The target was the FAD assembly factor SdhE from Alphaproteobacteria.

Target sequence: MSSLKETPEARRKRLLWRASHRGMREMDLLLGGFARTHLDRLTGSELDELEAIIGLPDRELMGWILGDHPVPQLQATATLKALLSFRP

Starting nanobody, numbered sequentially along the chain: QVQLVESGGGLVQAGGSLRLSCGASGTDLSIDAAGWYRQASGKQRELVASIFRGGSTLYADSVKGRFTISRDNAKNTVYLQMNSLKPEDTAVYYCKARIYVGGPFRLYWGQGTQVTVSS

Structure prediction before any mutation:
């Protein structure tokens, strides 16, 4: 079954699952909590941004939380900024 | 206004232990995440350990098994227990914390505390 047949509803469920089951409790709480709170309100382009964030390594996200390195311009989306400001 | 204050540094012989504290002063604040960093003379500042709200921790490879980061949310304090100290651990140790004070999270640095490990 190709991704072209995935309904928006199915996509949201898949993204929620991935965000909540990363294997590190801190990221499960942060990213899963963000997804549960905002997924119904995200547009298609924001869902694309969220999916890209879900694909990032946990160590990268944790380093951005503490400001250890700058976020590269290509990854500095409004969705990432909202995630980094989210309070689980 | 929020201030981070480190304490517990000093001179210790190799093999010894020190416990660093980083206290956040201010009203109605919470620490989201915090880290200890160190800068040896002539070197760049490096991450030593970090701790997050949910209790997840990260350690530099050079300190794993010897150092433990912890936090006391009631006291708004972060600790670094340093055991089995080596001369190469000599550095100024800095605390950094991401803190909520009724608004967006902000990053704060402490002023640093010197740790010197003699052989």
């Amino acid at each position: 079954m190709s991704s072209l047949k995935e309904t928006p509803e199915a996509r949201r469920k898949r993204l929620l699952w991935r965000a909540s089951h990363r294997g590190m409790r801190e990221m499960d709480l942060l990213l899963g909590g963000f997804a549960r709170t905002h997924l119904d309100r995200l547009t298609g382009s924001e869902l694309d941004e969220l999916e890209a964030i879900i694909g990032l390594p946990d160590r990268e996200l944790m380093g951005w939380i503490l400001g250890d390195h700058p976020v590269p311009q290509l990854q500095a989306t409004a969705t990432l900024k909202a995630l980094l400001s989210f309070r689980p | 206004q929020v201030q981070l204050v480190e304490s517990g540094g000093g001179l210790v012989q190799a093999g010894g232990s020190l416990r660093l504290s980083c206290g956040a002063s201010g009203t109605d604040l919470s620490i989201d995440a915090a880290g200890w960093y160190r800068q040896a003379s002539g070197k760049q500042r490096e991450l030593v350990a970090s701790i997050f709200r949910g209790g997840s921790t990260l350690y530099a490879d050079s300190v794993k098994g010897r150092f433990t980061i912890s936090r006391d949310n009631a006291k708004n304090t972060v600790y670094l227990q340093m055991n089995s100290l080596k001369p190469e651990d000599t550095a100024v140790y800095y605390c950094k914390a991401r803190i909520y004070v009724g608004g967006p999270f902000r990053l704060y640095w402490g002023q640093g505390t010197q740790v010197t490990v003699s052989s």

All structures and outcomes below are computed predictions, and none was tested experimentally.

In the first trial, the model indicated that D32V+F52G weakened the interface relative to the starting design, the initial reference. Binder Phe52 in CDR2 had rested against target Glu26, Met62, Ile65 and Leu66, whereas glycine only grazed the first two. Val32 in CDR1, like the aspartate before it, made marginal contact. Removing the ring probably left a largely hydrophobic surface uncovered, although the swaps were not separated.

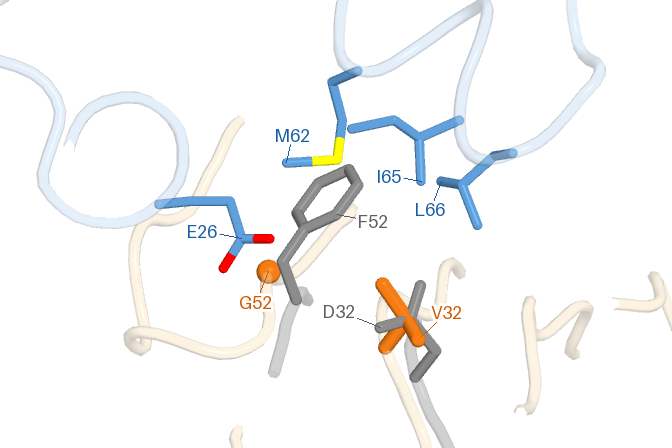
D32V+F52G near target Glu26, Met62, Ile65 and Leu66, with old side chains gray, new ones orange and target residues blue. Only one of the repeated predictions is pictured each time, with dashes for its possible hydrogen bonds; the description keeps to bonds found in a majority of the models.

For L58I+G102S, the predicted effect on binding was about neutral, and the reference was kept. In CDR2, Ile58 preserved the leucine's contact with target Met62 but not with Arg59. CDR3 position 102 had no persistent target contact as either glycine or serine.

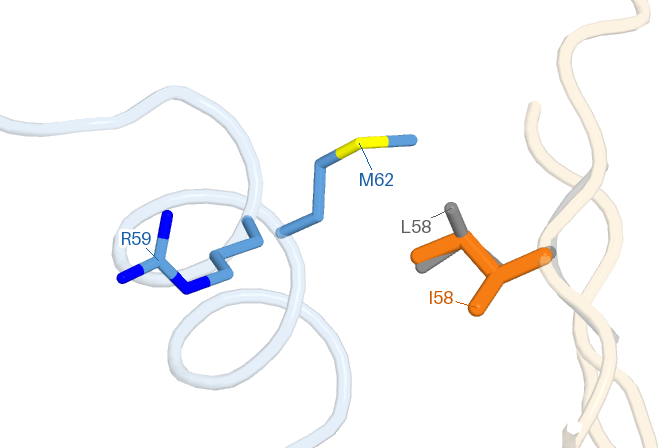
L58I beside target Arg59 and Met62.

Evaluation of G54A+F105Y suggested better binding, and this variant became the reference. Ala54 in CDR2 retained the glycine's backbone hydrogen bond to target Glu26 and added packing against Arg25 and Glu26. In CDR3, Tyr105 still lay against target Arg87 but lost the phenylalanine's contact with Ser85. The added methyl group offered a plausible explanation, though neither swap was tested alone.

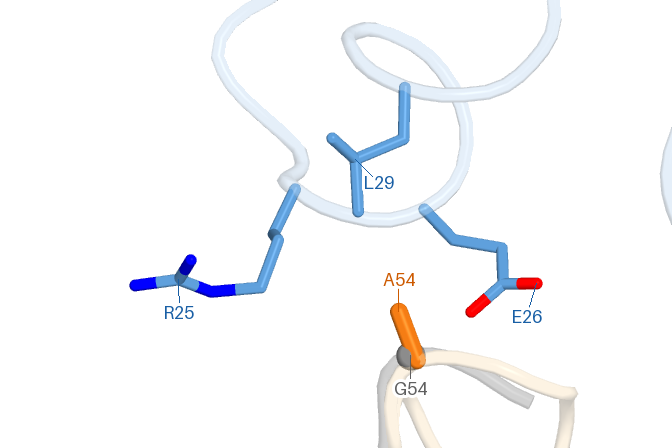
G54A with target Arg25, Glu26 and Leu29.

According to the model, F52Y+S56D strengthened the interface, and both CDR2 swaps were carried forward. Tyr52 kept the phenylalanine's packing and added a hydrogen bond to the target's Met62 backbone. Where Ser56 had touched Glu26, Asp56 lay along target Met24, Arg25 and Glu26 and hydrogen-bonded to the backbone of the latter two. A carboxylate suits exposed backbone amides at the start of a helix, which may have outweighed the nearby negative charge of Glu26. Binder Arg53 also gained a salt bridge to Glu26 and contact with Leu29.

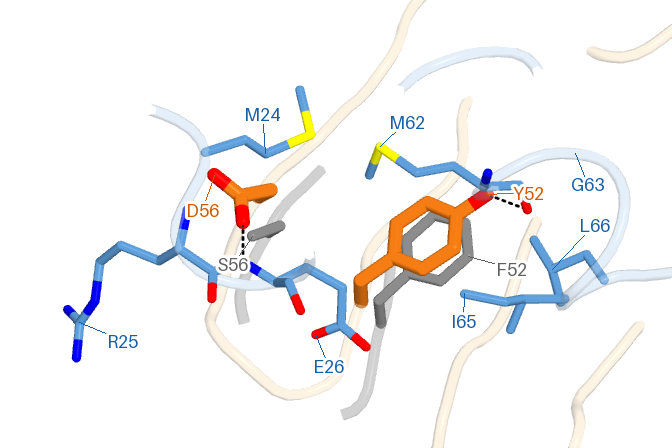
F52Y+S56D among target Met24, Arg25, Glu26, Met62, Ile65 and Leu66.

The computed effect of R53V+R98M on binding was strongly unfavorable, and no reliable complex emerged. In the reference, CDR2 Arg53 contacted target Glu26, Leu29 and Pro88, while CDR3 Arg98 lay against Ile65 and hydrogen-bonded to the Leu84 backbone. Neither replacement side chain could form the arginines' polar interactions, but the loss could not be assigned to one site.

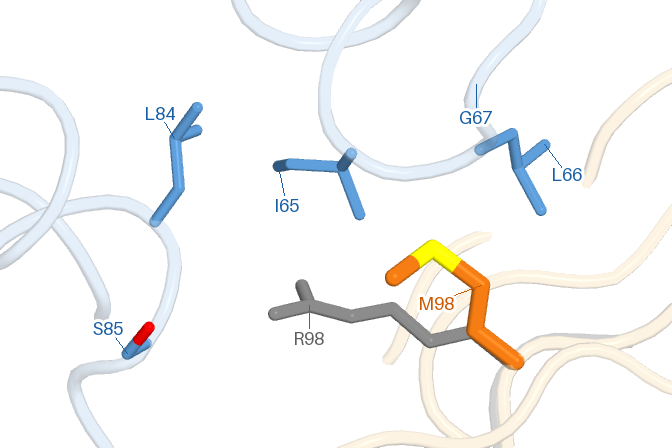
R98M overlaid on the reference pose, near target Ile65, Leu66, Leu84 and Ser85.

Assessment of A33L+R98F suggested much poorer binding, again without a dependable pose. Binder Ala33 in CDR1 had sat against target Leu66, where leucine may have been too bulky. Phenylalanine at binder position 98 offered hydrophobic surface for target Ile65 but no side-chain donor for the Leu84 backbone.

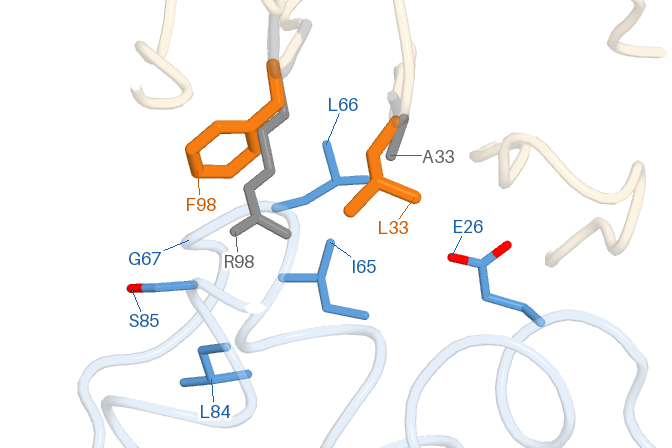
A33L+R98F overlaid on the reference pose, with target Glu26, Ile65, Leu66 and Leu84.

The model indicated that G35F+Y105F greatly weakened the interface, leaving the binder's placement uncertain. Binder Gly35 in CDR1 had just reached target Leu66, and Tyr105 had rested on Arg87. Because the starting design accommodated Phe105, crowding by a large ring at position 35 was the likelier cause.

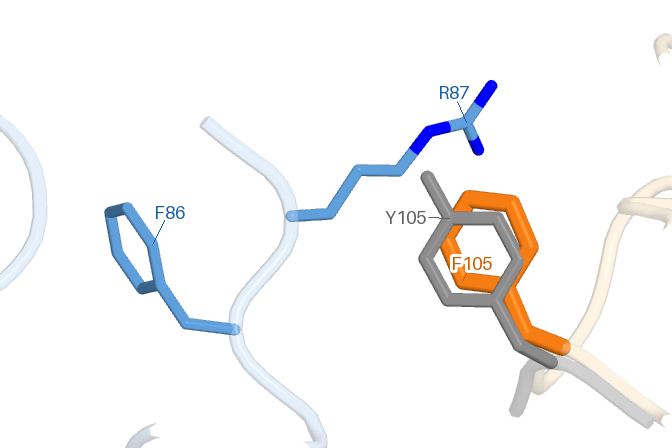
Y105F overlaid on the reference pose, beside target Phe86 and Arg87.

For R53V+D56N, the predicted effect on binding was strongly unfavorable. Binder Val53 kept its backbone hydrogen bond to target Glu26 but lost the salt bridge and the contacts with Leu29 and Pro88. Asn56 held on to Glu26 but not Met24 or Arg25, and binder Tyr105 came away from target Arg87. Relieving the like-charge pairing at position 56 evidently did not make up for these losses.

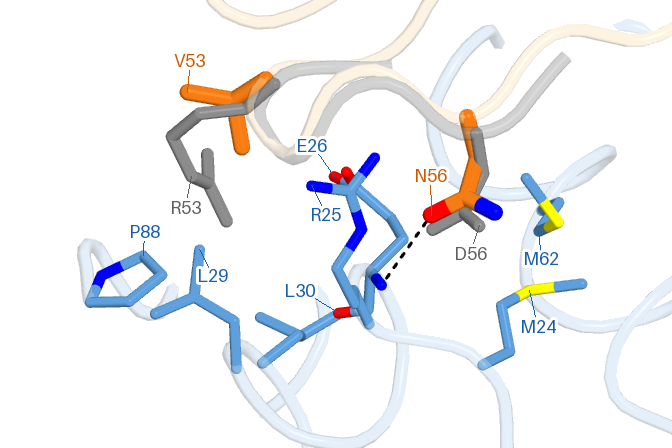
R53V+D56N with target Met24, Arg25, Glu26, Leu29 and Pro88.

Evaluation of A33T+Y105L suggested poorer binding. Binder Thr33 added target Ile65 to the alanine's contact with Leu66, but Leu105 lost Arg87 and only brushed Leu84 and Ser85. A flat aromatic ring can lie along an arginine side chain in a way that leucine cannot, which may account for the decline.

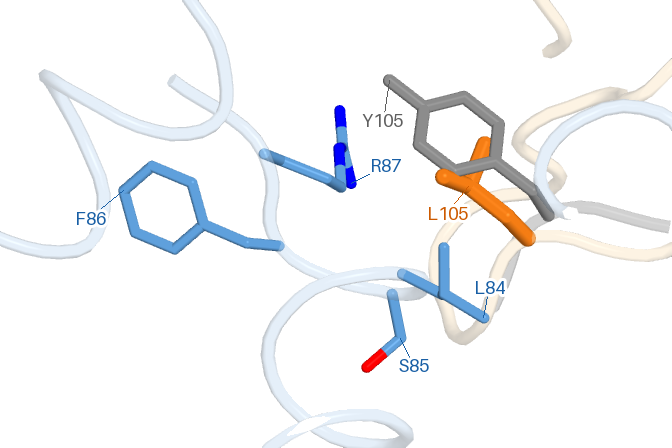
Y105L near target Leu84, Ser85, Phe86 and Arg87.

In the model, Y100W+Y105F left the interface about as strong as before, and the reference was unchanged. Both new CDR3 rings packed against target Arg87, as the tyrosines had, consistent with aromatic surface mattering more there than the hydroxyl groups.

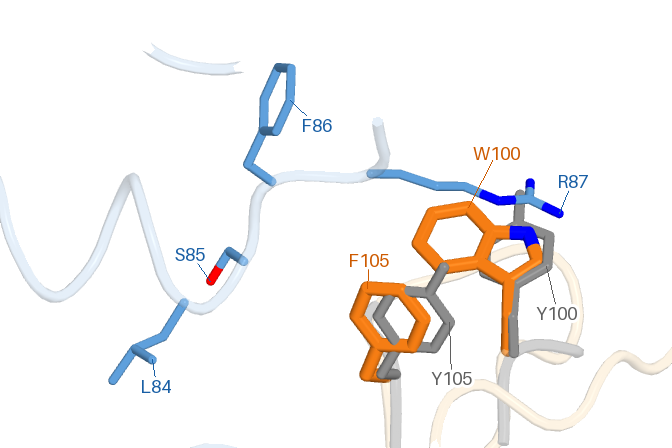
Y100W+Y105F with target Leu84, Ser85, Phe86 and Arg87.

The computed effect of Y100F+Y105F on binding was likewise about neutral, and it was not adopted. Both phenylalanines maintained contact with target Arg87. Binder Arg53 lost its Glu26 salt bridge and Pro88 contact and approached the like-charged Arg87, suggesting that the salt bridge was dispensable.

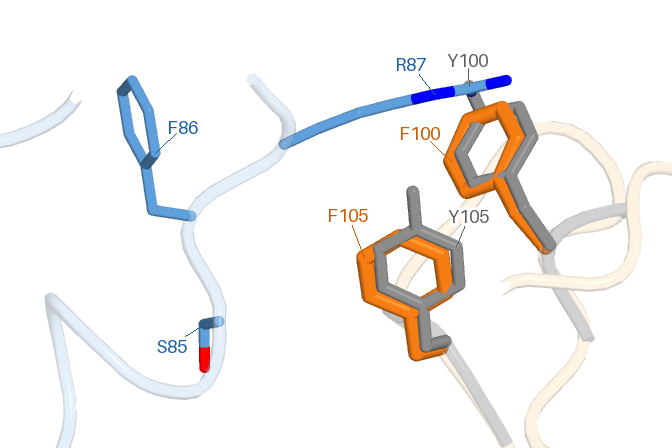
Y100F+Y105F beside target Ser85, Phe86 and Arg87.

Assessment of S50V+Y52F suggested poorer binding. In CDR2, Val50 made fuller contact with target Leu66 than serine had. Phe52, however, lost the hydrogen bond to the Met62 backbone and traded Ile65 and Leu66 for Met24. Since Phe52 had reached both of those residues in the starting design, the valine may have displaced a ring no longer held by its hydroxyl.

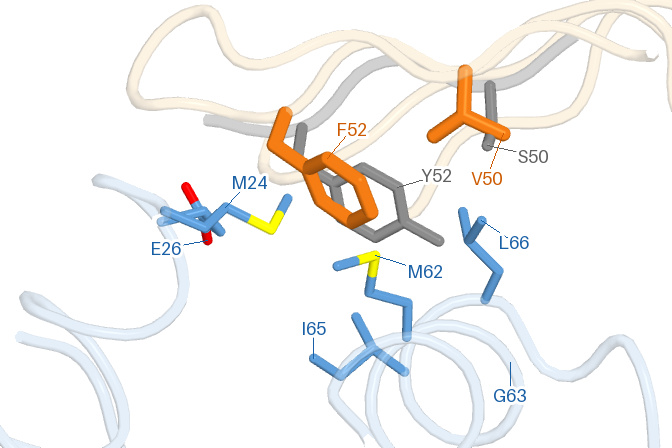
S50V+Y52F among target Met24, Glu26, Met62, Ile65 and Leu66.

The model indicated that Y100W+P104G strengthened the interface, and this variant became the reference. Binder Trp100 lay against target Arg87 as tyrosine had, and CDR3 position 104 made no lasting target contact before or after. Elsewhere, binder Ser30 gained a hydrogen bond to Arg87 and Tyr105 one to the Phe86 backbone, while Arg53 lost its salt bridge. Glycine may have let the loop settle differently, but its contribution was not isolated from that of tryptophan.

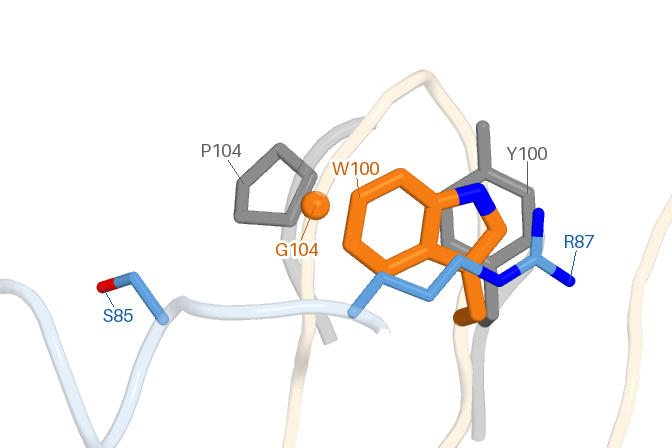
Y100W+P104G near target Ser85 and Arg87.

For S30D+R98Q, the predicted effect on binding was strongly unfavorable, with no trustworthy pose. CDR1 Ser30 had hydrogen-bonded to target Arg87, which an aspartate could in principle also engage. Binder Arg98 had bonded to the backbones of target Ile65 and Leu84, and the shorter, neutral glutamine may have been unable to bridge them.

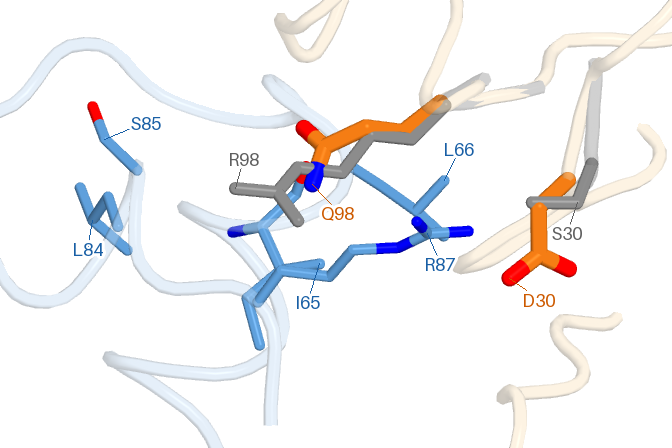
S30D+R98Q overlaid on the reference pose, with target Ile65, Leu84 and Arg87.

Evaluation of R53G+Y105T suggested poorer binding. Binder Gly53 retained the backbone hydrogen bond to target Glu26, losing both the Leu29 contact and the proximity to like-charged Arg87. Thr105 made no sustained target contact, whereas tyrosine had covered Ser85 and Arg87 and bonded to the Phe86 backbone. As with Leu105, loss of the ring was a plausible cause.

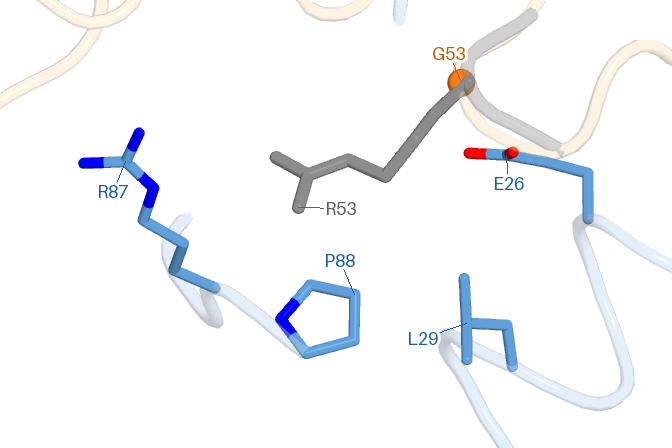
R53G with target Glu26, Leu29, Arg87 and Pro88.

According to the model, G35I+R98Y severely weakened the interface, and no credible pose was obtained. Isoleucine added branched bulk where binder Gly35 had skimmed target Leu66. Tyrosine lacked the charge and multiple donors that binder Arg98 had presented to the Ile65 and Leu84 backbones. Either swap could have been responsible.

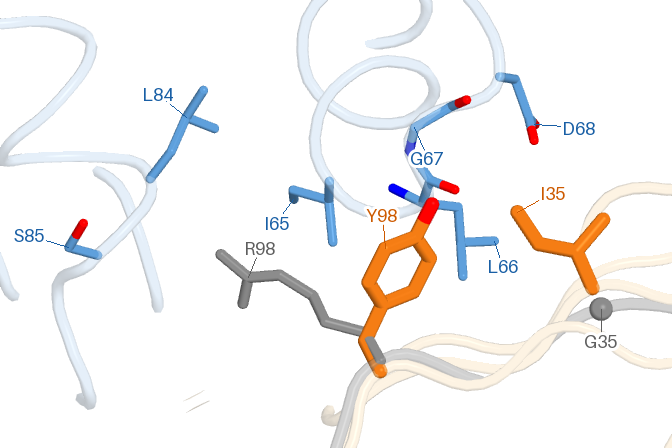
G35I+R98Y overlaid on the reference pose, near target Ile65, Leu66, Asp68 and Leu84.

The computed effect of R53G+L107Y on binding was about neutral, so the reference stood. Binder Gly53 again kept only its backbone bond to target Glu26. CDR3 Tyr107 extended the leucine's Leu66 contact to Ile65 and Gly67 and hydrogen-bonded to the Trp64 and Ile65 backbones. These gains may have been offset, as binder Ala33 lost Leu66, Lys96 its salt bridge to Asp68, and Arg98 its bond to Ile65. The tolerance of Gly53 here pointed toward Thr105 as the source of the earlier decline.

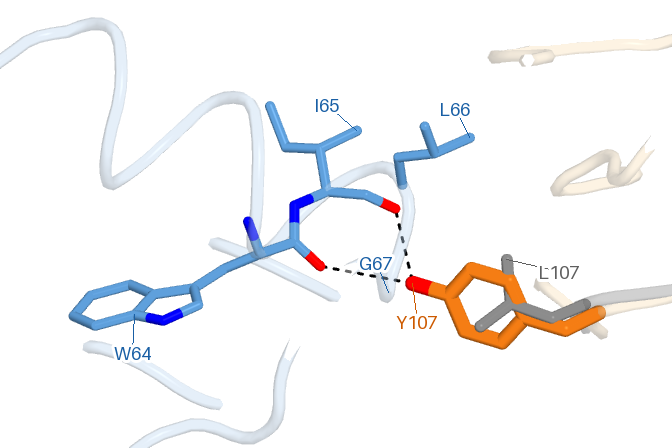
L107Y beside target Trp64, Ile65, Leu66 and Gly67.

Assessment of R98Y+L107G suggested much poorer binding, and the complex could not be modelled reliably. The swaps removed the side chain of binder Arg98, which had bonded to the target's Ile65 and Leu84 backbones, and that of Leu107, which had covered Leu66. Every replacement of Arg98 had ended without a reliable pose, although always alongside a second swap.

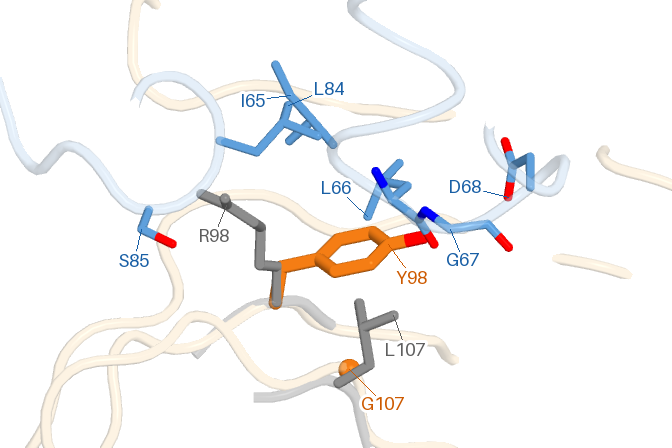
R98Y+L107G overlaid on the reference pose, with target Ile65, Leu66, Gly67 and Leu84.

The best design overall carried F52Y+G54A+S56D+Y100W+P104G+F105Y. It had a confidently modelled interface and was predicted to bind far better than the starting nanobody.

Final sequence: QVQLVESGGGLVQAGGSLRLSCGASGTDLSIDAAGWYRQASGKQRELVASIYRAGDTLYADSVKGRFTISRDNAKNTVYLQMNSLKPEDTAVYYCKARIWVGGGYRLYWGQGTQVTVSS

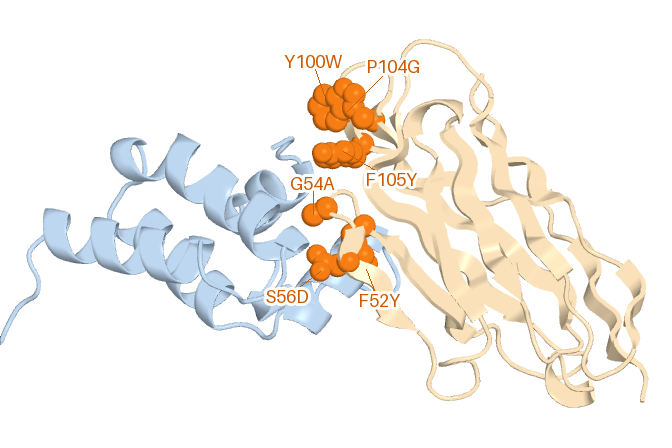
The final complex, with the target pale blue, the binder pale orange and side chains that differ from the start as orange spheres.

Overall, the predictions favored a binder that covered the target's hydrophobic Met62, Ile65 and Leu66 while hydrogen-bonding to the surrounding backbone. Binder Tyr52 did both, supported by a small Ala33 and by Leu58 and Leu107. Arg98, bridging the target's Ile65 and Leu84 backbones, appeared the most important residue to keep. Binder Lys96 and framework Tyr37 engaged target Asp68 in the final design but were never varied.

At target Met24 to Glu26, the favored combination was a small alanine at binder position 54 and an aspartate at 56 that reached the backbone, whereas the Arg53 salt bridge appeared optional. At target Arg87, the predictions favored aromatic rings at binder positions 100 and 105, with Trp100 and Tyr105 doing best in the company of a flexible Gly104. Swaps to avoid, each judged only as part of a pair, were replacement of Arg98, added bulk at 33, 35 or 50, loss of the ring at 52 or 105, and Val53 together with Asn56.